The target is a bacterial NIL domain-containing protein.

Target sequence: MKLRVYLTFNTATVREPIIWKLGKTFDVMTNIRTAEVKENTGLVGLELEGKSDVVEAAVKWLTEQGVHVEPIEQNVIEG

Starting minibinder sequence: GIQRIEERVPLMGEDTKLLFILESKSNDELNYMFERLMAITIELAEKGKLVSKSVKKELSSLLKEMKKNGVSVSVYQIPIQ

Predicted starting complex, target first:
């Protein structure tokens, strides 16, 4: 399963190496594609690749850390 | 303006944002480095000249390490709409 997401970090989470922790916690490949940084927040375009149940668990874990996760469709960006 | 990350990070002003685009695949070490870069960029914007010498040294070391690892990152300074 390959999933593309936008991650939104708030003031607290943007200072933590959450994506690094994700890669250490779950057997998934991560690829940071883009990041927008403004006013103590971050918006990161991330690719996750691995077994579907592991990728889903990784997304749940991100939400538990306080990171907002928004799926990216190939032709559509939810806004 | 457009700058490559190899030498320095552009300053983020109160009416601007920084957009980073990675042109190479990332891995766990590069993810950590990049997340540290984001955090340092924010601290520089918050504190300006009051940022500690240790943070400035970390930034310099981080940029060196990223260049050593062949990190290809484009950085854009963009006005906030």
């Amino acid at each position: 399963m390959k999933l593309r997401v936008y991650l939104t970090f708030n003031t607290a989470t943007v200072r933590e190496p959450i994506i690094w922790k994700l890669g250490k916690t779950f057997d998934v490949m991560t690829n940071i594609r883009t990041a927008e940084v403004k006013e103590n927040t971050g918006l990161v375009g991330l690719e996750l690749e691995g077994k579907s149940d592991v990728v889903e668990a990784a997304v749940k874990w991100l939400t538990e850390q306080g990171v907002h996760v928004e799926p990216i469709e190939q032709n559509v960006i939810e806004g | 303006g457009i700058q490559r990350i190899e030498e320095r990070v552009p300053l983020m002003g109160e009416d601007t944002k920084l957009l980073f685009i990675l042109e190479s695949k990332s891995n766990d070490e590069l993810n950590y480095m990049f997340e540290r870069l984001m955090a340092i960029t924010i601290e520089l914007a918050e504190k300006g000249k009051l940022v500690s010498k240790s943070v400035k040294k970390e930034l310099s070391s981080l940029l060196k390490e990223m260049k050593k690892n062949g990190v290809s990152v484009s950085v854009y300074q963009i006005p906030i709409q």

Nothing here has been assayed: all structures and all effects on binding are a model's predictions.

## Step 1: K17R

K17R, in the binder's second strand, is predicted to impair binding. Lys17 forms a salt bridge with the target's Glu36 and rests against its Lys38. Arginine keeps the charge, yet the model cannot place the variant reliably, so charge alone seems insufficient. The starting design remains the template, the best design so far, on which the next substitution is made.

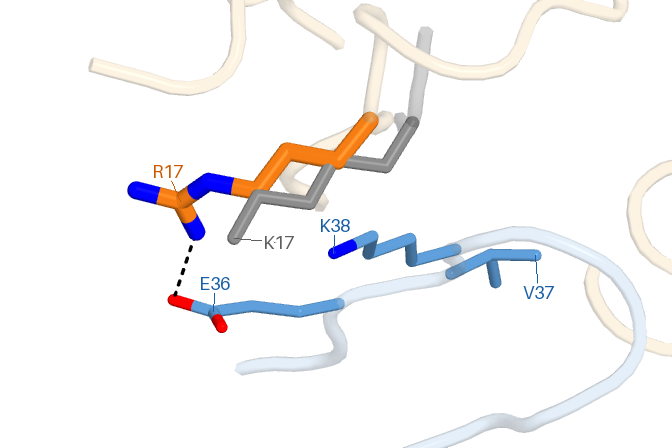
K17R near target Glu36, Val37 and Lys38, with the old side chain gray, the new one orange and target residues blue. Only one of the repeated predictions is pictured each time, with dashes for its possible hydrogen bonds; a bond that most other predictions lack is treated as absent in the text.

## Step 2: A39L

The modelled interface deteriorates with A39L, and the template is unchanged. Ala39, on the binder's first helix, lies against target Arg15. Leucine yields no dependable binding arrangement, possibly because there is little room for a larger side chain.

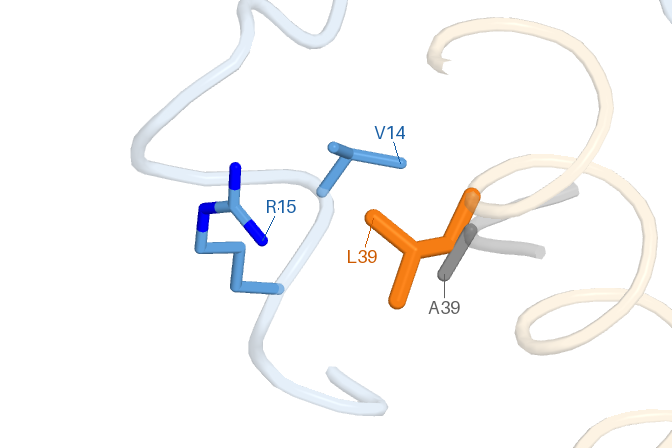
A39L beside target Val14 and Arg15.

## Step 3: F20V

F20V is predicted to be severely damaging and is discarded. Phe20, in the binder's second strand, makes a backbone hydrogen bond with target Ala35 and packs against Ala35 and Val37. Valine offers the same backbone groups but gives no reliable complex, suggesting that the large ring is needed for packing.

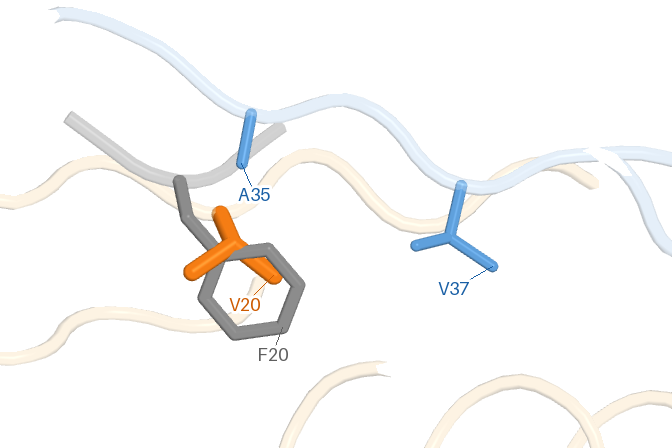
F20V with target Ala35 and Val37.

## Step 4: I42H

With I42H the design is less likely to bind, by the model, so the template stands. Ile42, on the binder's helix, touches target Val14, Val37 and Asn40. Histidine leaves the docking uncertain; its rigid, polar ring may suit this partly hydrophobic patch poorly.

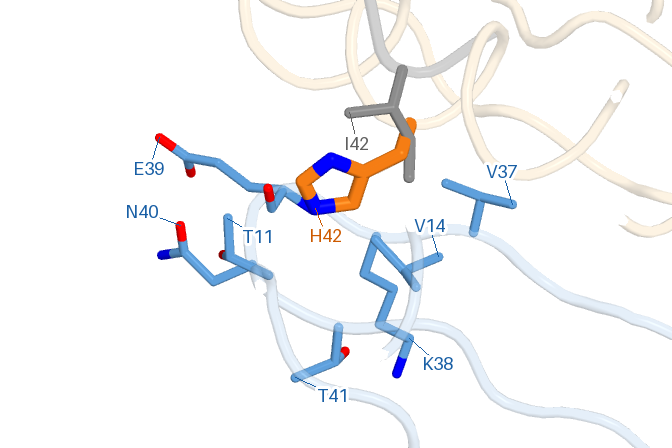
I42H among target residues including Thr11, Val14, Val37 and Asn40.

## Step 5: A39D

A39D is predicted to destabilize the complex greatly and is dropped. Since binder Ala39 touches target Arg15, aspartate might seem to offer a salt bridge, but no credible pose emerges. The cost of stripping water from a carboxylate in a tight space may outweigh any attraction.

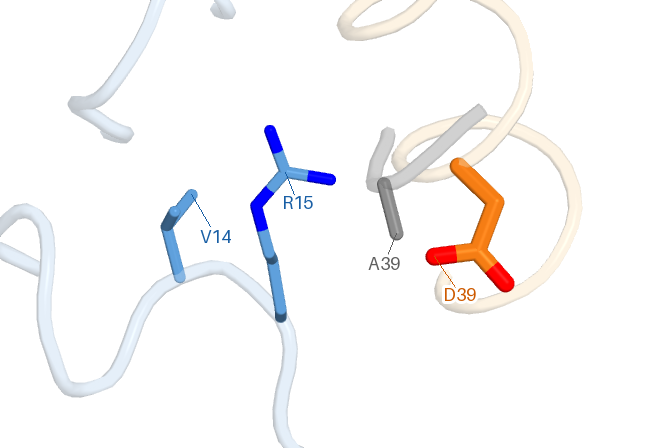
A39D next to target Val14 and Arg15.

## Step 6: L22G

The modelled interface deteriorates sharply with L22G, which is not kept. Leu22, in the binder's second strand, packs against target Ile32 and pairs its backbone with Arg33. Glycine removes the side chain and makes the strand more flexible, and either effect could explain why the model finds no settled pose.

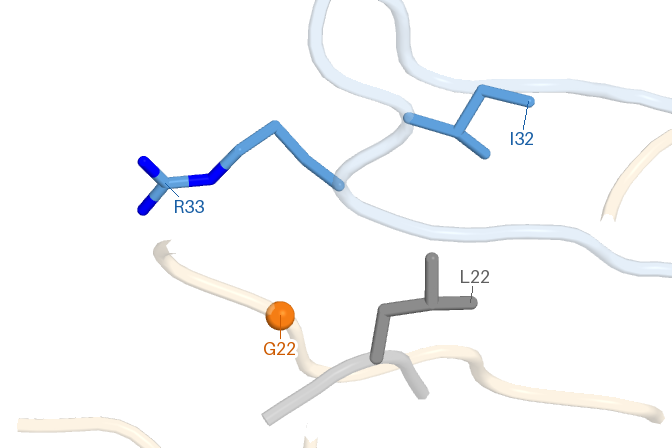
L22G by target Ile32 and Arg33.

## Step 7: F20T

F20T is predicted to impair binding severely, and the template retains Phe20. Threonine generally suits strands, but it is small and polar, and the variant cannot be docked with confidence. Strand preference apparently cannot replace the ring's packing against target Ala35 and Val37.

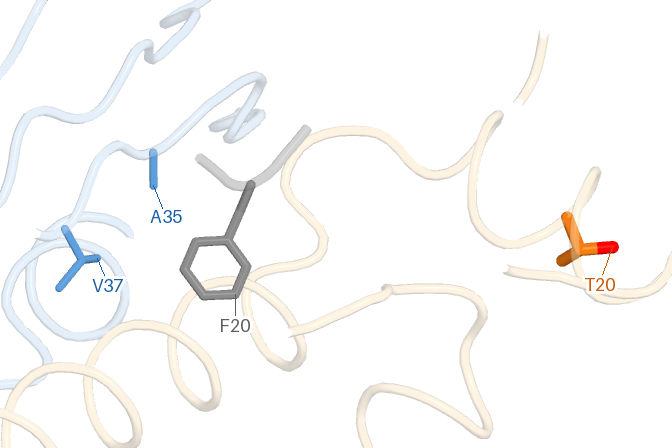
F20T laid onto the template's pose, with target Ala35 and Val37.

## Step 8: S24F

S24F is predicted to be tolerated, without clear benefit, and is not adopted. Serine and phenylalanine alike only graze target Asn31 and Arg33 from the binder's second strand. Elsewhere, binder Met38 trades target Val37 for Phe9, while binder Ala39 and Thr41 reach target Val14 and Val37 respectively. Binder Glu46 loses its salt bridge to target Arg15, and these changes seem to balance.

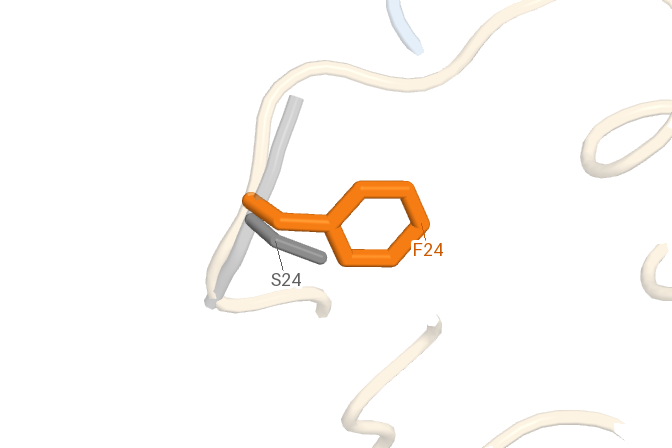
S24F, with no target residue near enough to be drawn.

## Step 9: E35L

By the model, E35L makes the design far less likely to bind, and it is rejected. Glu35, on the binder's helix, nestles against target Pro17, Ile18 and Ile19 and hydrogen-bonds to the backbone of Ile18, Ile19 and Trp20. Its carboxylate probably caps the exposed amide groups at the start of that target helix. Leucine cannot do this, and no reliable pose remains.

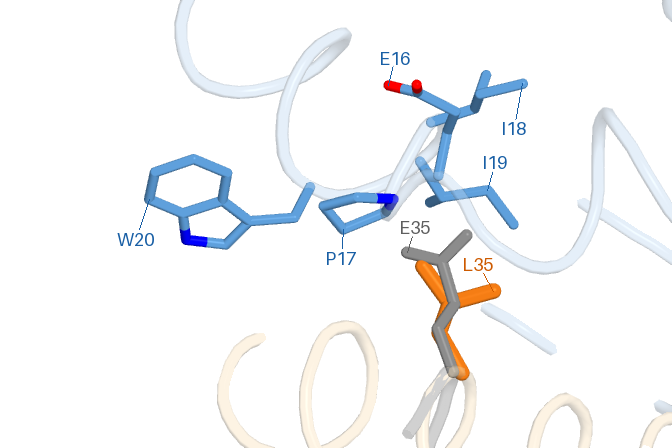
E35L facing the target stretch from Glu16 to Trp20.

## Step 10: L18V

L18V leaves predicted binding about the same, so the template keeps leucine. Either residue at this second-strand position makes a backbone hydrogen bond with target Val37. Binder Met38 and Ala39 gain packing around target Phe9 and Val14, perhaps offsetting what binder Met12, Leu19 and Phe20 lose at target Glu36 and Val37.

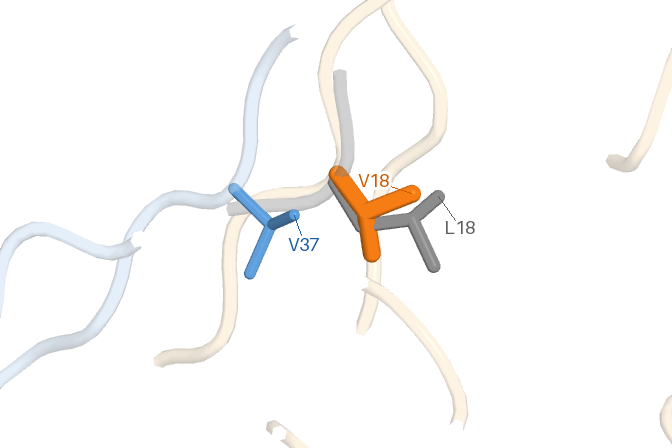
L18V alongside target Val37.

## Step 11: E35A

E35A is predicted to be damaging and is set aside. Alanine cannot reproduce binder Glu35's hydrogen bonds to the backbone of target Ile18, Ile19 and Trp20, and the binder's placement becomes doubtful. The penalty is milder than with leucine, but both results point to the carboxylate as important.

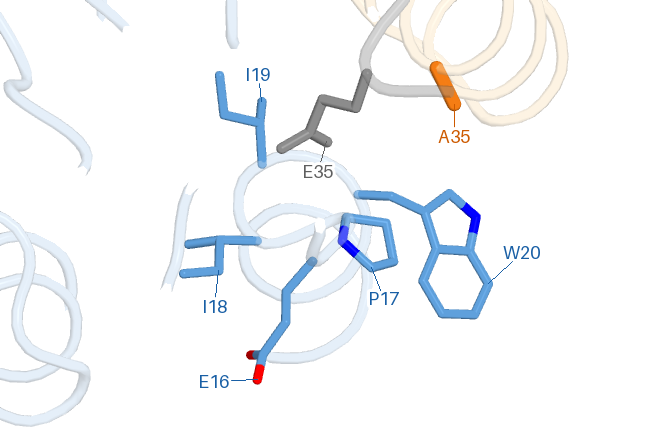
E35A with target residues Glu16 through Trp20.

## Step 12: F20N

F20N is predicted to destabilize the complex strongly, leaving the template as it is. Polar asparagine is a poor match for target Ala35 and Val37, and no convincing pose results. Taken together, valine, threonine and asparagine suggest that binder position 20 needs hydrophobic bulk, whether for the interface or for the binder's own fold.

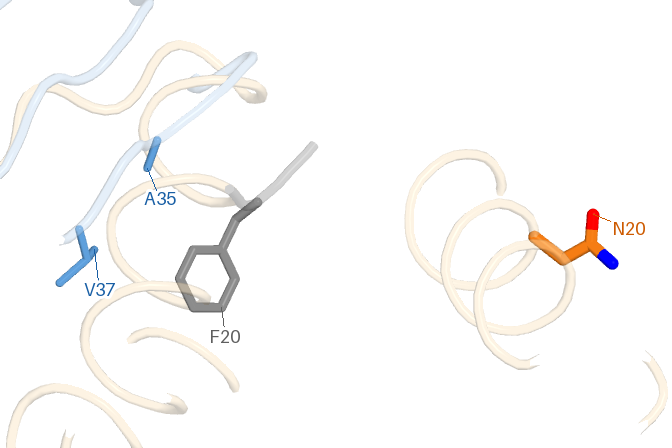
F20N superimposed on the template's pose, near target Ala35 and Val37.

## Step 13: M12F

The loop substitution M12F is predicted to be roughly neutral and is not carried forward. Binder Met12 leans on target Val37 and Lys38, whereas phenylalanine only brushes Val37. The binder's helix contacts rearrange as they do with S24F, and the loop's packing appears dispensable.

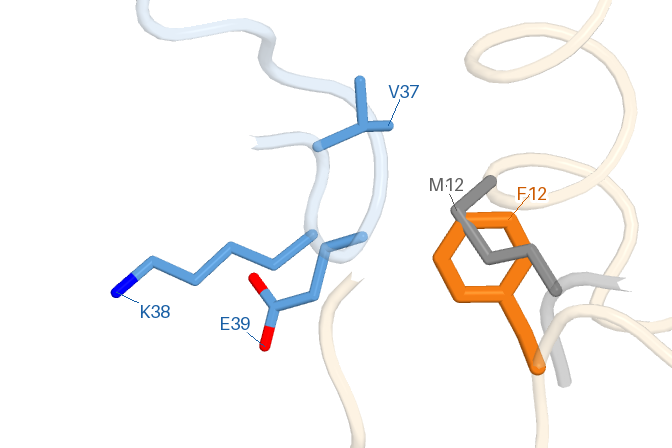
M12F near target Val37, Lys38 and Glu39.

## Step 14: L18Q

With L18Q the modelled interface deteriorates badly, and the template stays. Binder Leu18 meets target Val37 through a backbone hydrogen bond that glutamine could also make, so the contacts do not explain the lack of a trustworthy pose. Since valine is tolerated, a hydrophobic side chain may be needed to support the strand.

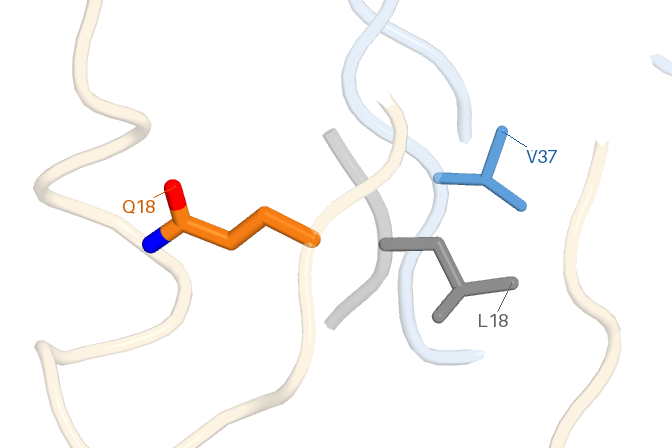
L18Q overlaid on the template's pose, beside target Val37.

## Step 15: L22A

L22A is predicted to be highly damaging and is discarded. Alanine shortens the binder side chain that reaches target Ile32, and the docking is again unresolved. Because alanine lacks glycine's unusual flexibility, lost hydrophobic packing is the likelier explanation for both results.

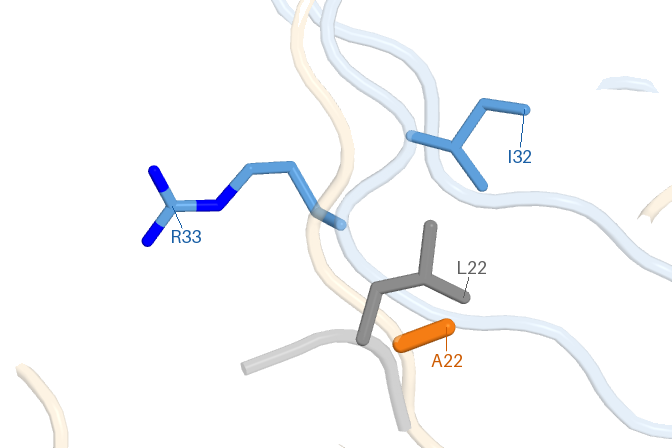
L22A opposite target Ile32 and Arg33.

## Step 16: I42M

I42M is predicted to improve binding, and this variant becomes the template. Binder Met42 keeps isoleucine's contacts with target Val14 and Asn40, gives up Val37, and reaches Thr11 and Thr41. Its flexible, unbranched, nonpolar chain plausibly follows this surface better than isoleucine or histidine can.

Nearby, binder Met38 gains target Phe9 and Val14, and binder Ala39 also meets Val14. The predicted gain comes despite losing binder Met12's contact with target Val37 and binder Glu46's salt bridge to target Arg15.

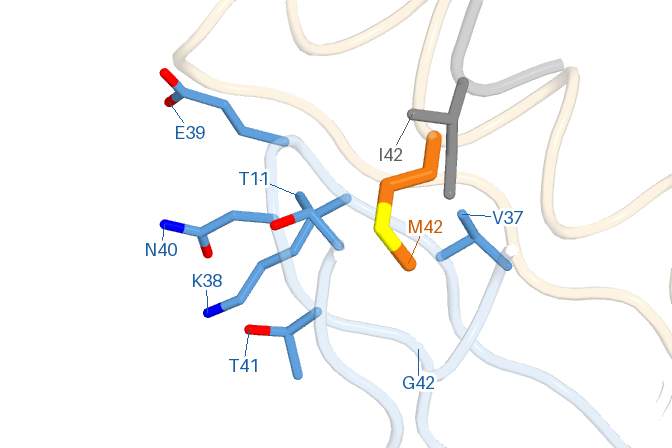
I42M amid target residues including Thr11, Val37, Asn40 and Thr41.

## Step 17: F34N

Made on the I42M template, F34N is predicted to impair binding and is dropped. Phe34, on the binder's helix, packs against target Ile32 and Ala35, which asparagine hardly reaches. The pose shifts: binder Lys17 loses target Glu36 and Lys38, and binder Leu18 loses its backbone bond to target Val37. The ring may therefore help hold the binder in position.

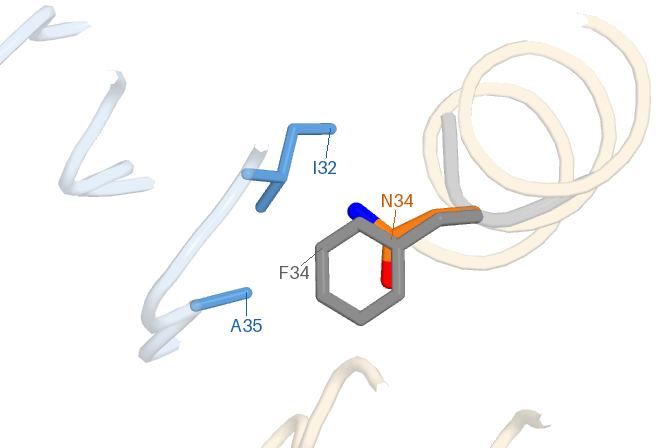
F34N with target Ile32 and Ala35.

## Step 18: A39V

A39V makes binding less likely, by the model, so the template keeps Ala39. Both side chains touch target Val14, and the contacts reveal no cause. Alongside the leucine and aspartate results, this suggests a preference for a small residue; valine is also less favorable in helices.

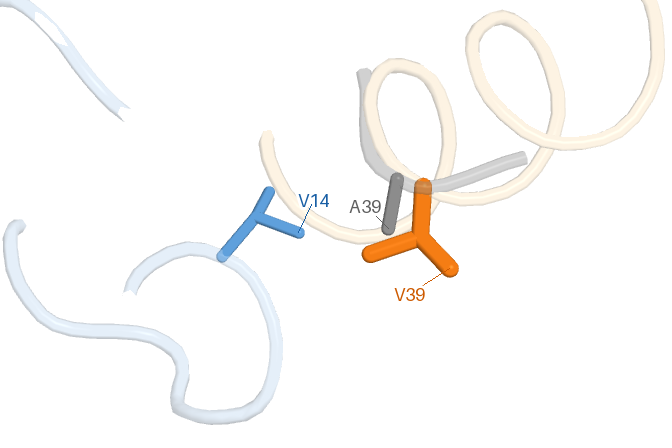
A39V against target Val14.

## Step 19: E7F

E7F is predicted to stabilize the complex greatly and joins I42M in the template. Glu7, in the binder's first strand, has no consistent target contact, whereas Phe7 packs against target Ala35, Glu36 and Val37.

The pose shifts as well. Binder Ile5 now touches target Ile32, and binder Glu6 makes backbone hydrogen bonds with target Arg33 and Ala35. Binder Lys17 lets go of target Glu36 and Lys38, and binder Leu18 of target Val37. The first strand thus takes over the pairing from the second, perhaps because the ring covers hydrophobic surface where glutamate would bring a like charge close to target Glu36.

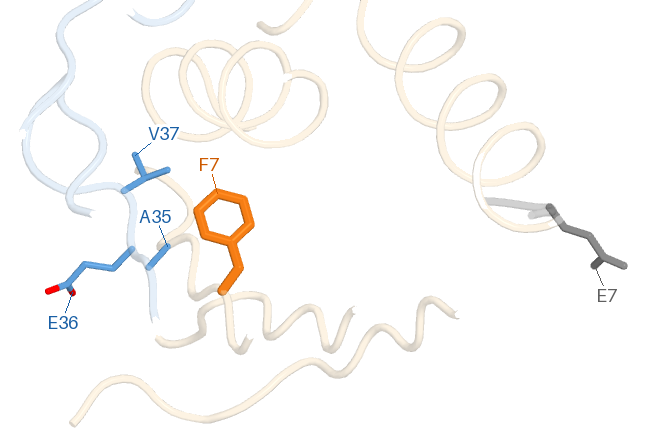
E7F with target Ala35, Glu36 and Val37, the old binder laid onto the new pose.

## The resulting design

The best design overall is E7F+I42M, which the model finds far more likely to bind than the starting design.

Final sequence: GIQRIEFRVPLMGEDTKLLFILESKSNDELNYMFERLMAITMELAEKGKLVSKSVKKELSSLLKEMKKNGVSVSVYQIPIQ

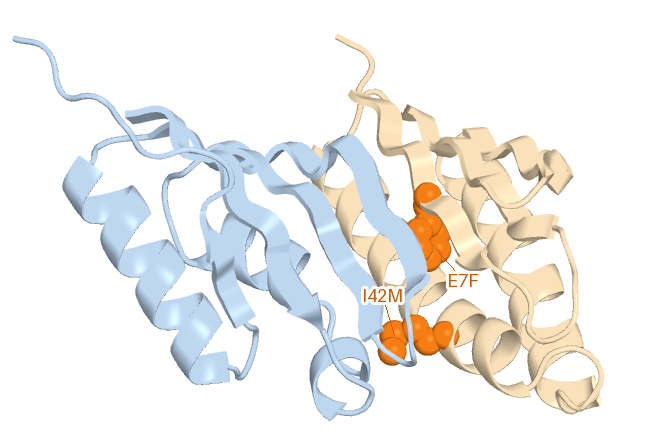
The whole final complex, with the target pale blue, the binder pale orange and the side chains of E7F+I42M as orange spheres.

The predictions favor a binder that pairs a strand with the target's strand from Arg33 to Val37 and covers the adjoining hydrophobic surface. In the final binder, Glu6 and Arg8 supply the backbone hydrogen bonds, while aromatic Phe7 and nonpolar Ile5, Val9 and Pro10 supply the packing.

On the binder's helix, they favor a large hydrophobic residue at position 34, against target Ile32, Ala35 and Val44, and glutamate at 35, bonded to the target backbone from Ile18 to Trp20. Binder position 39 does best as a small alanine, and 42 as a flexible methionine reaching target Thr11, Val14 and Asn40. Binder Met38 also packs against target Phe9 and Val44, Tyr32 against target Trp20, and Asp28 forms a salt bridge with target Lys24, though no substitution tests these positions.

The predictions argue against removing the carboxylate at binder position 35, adding bulk or negative charge at 39, or placing polar residues at 34 or 42. They also disfavor shrinking binder Phe20 or Leu22 and making Leu18 polar, although that evidence comes from the earlier pose, in which the second strand meets the target.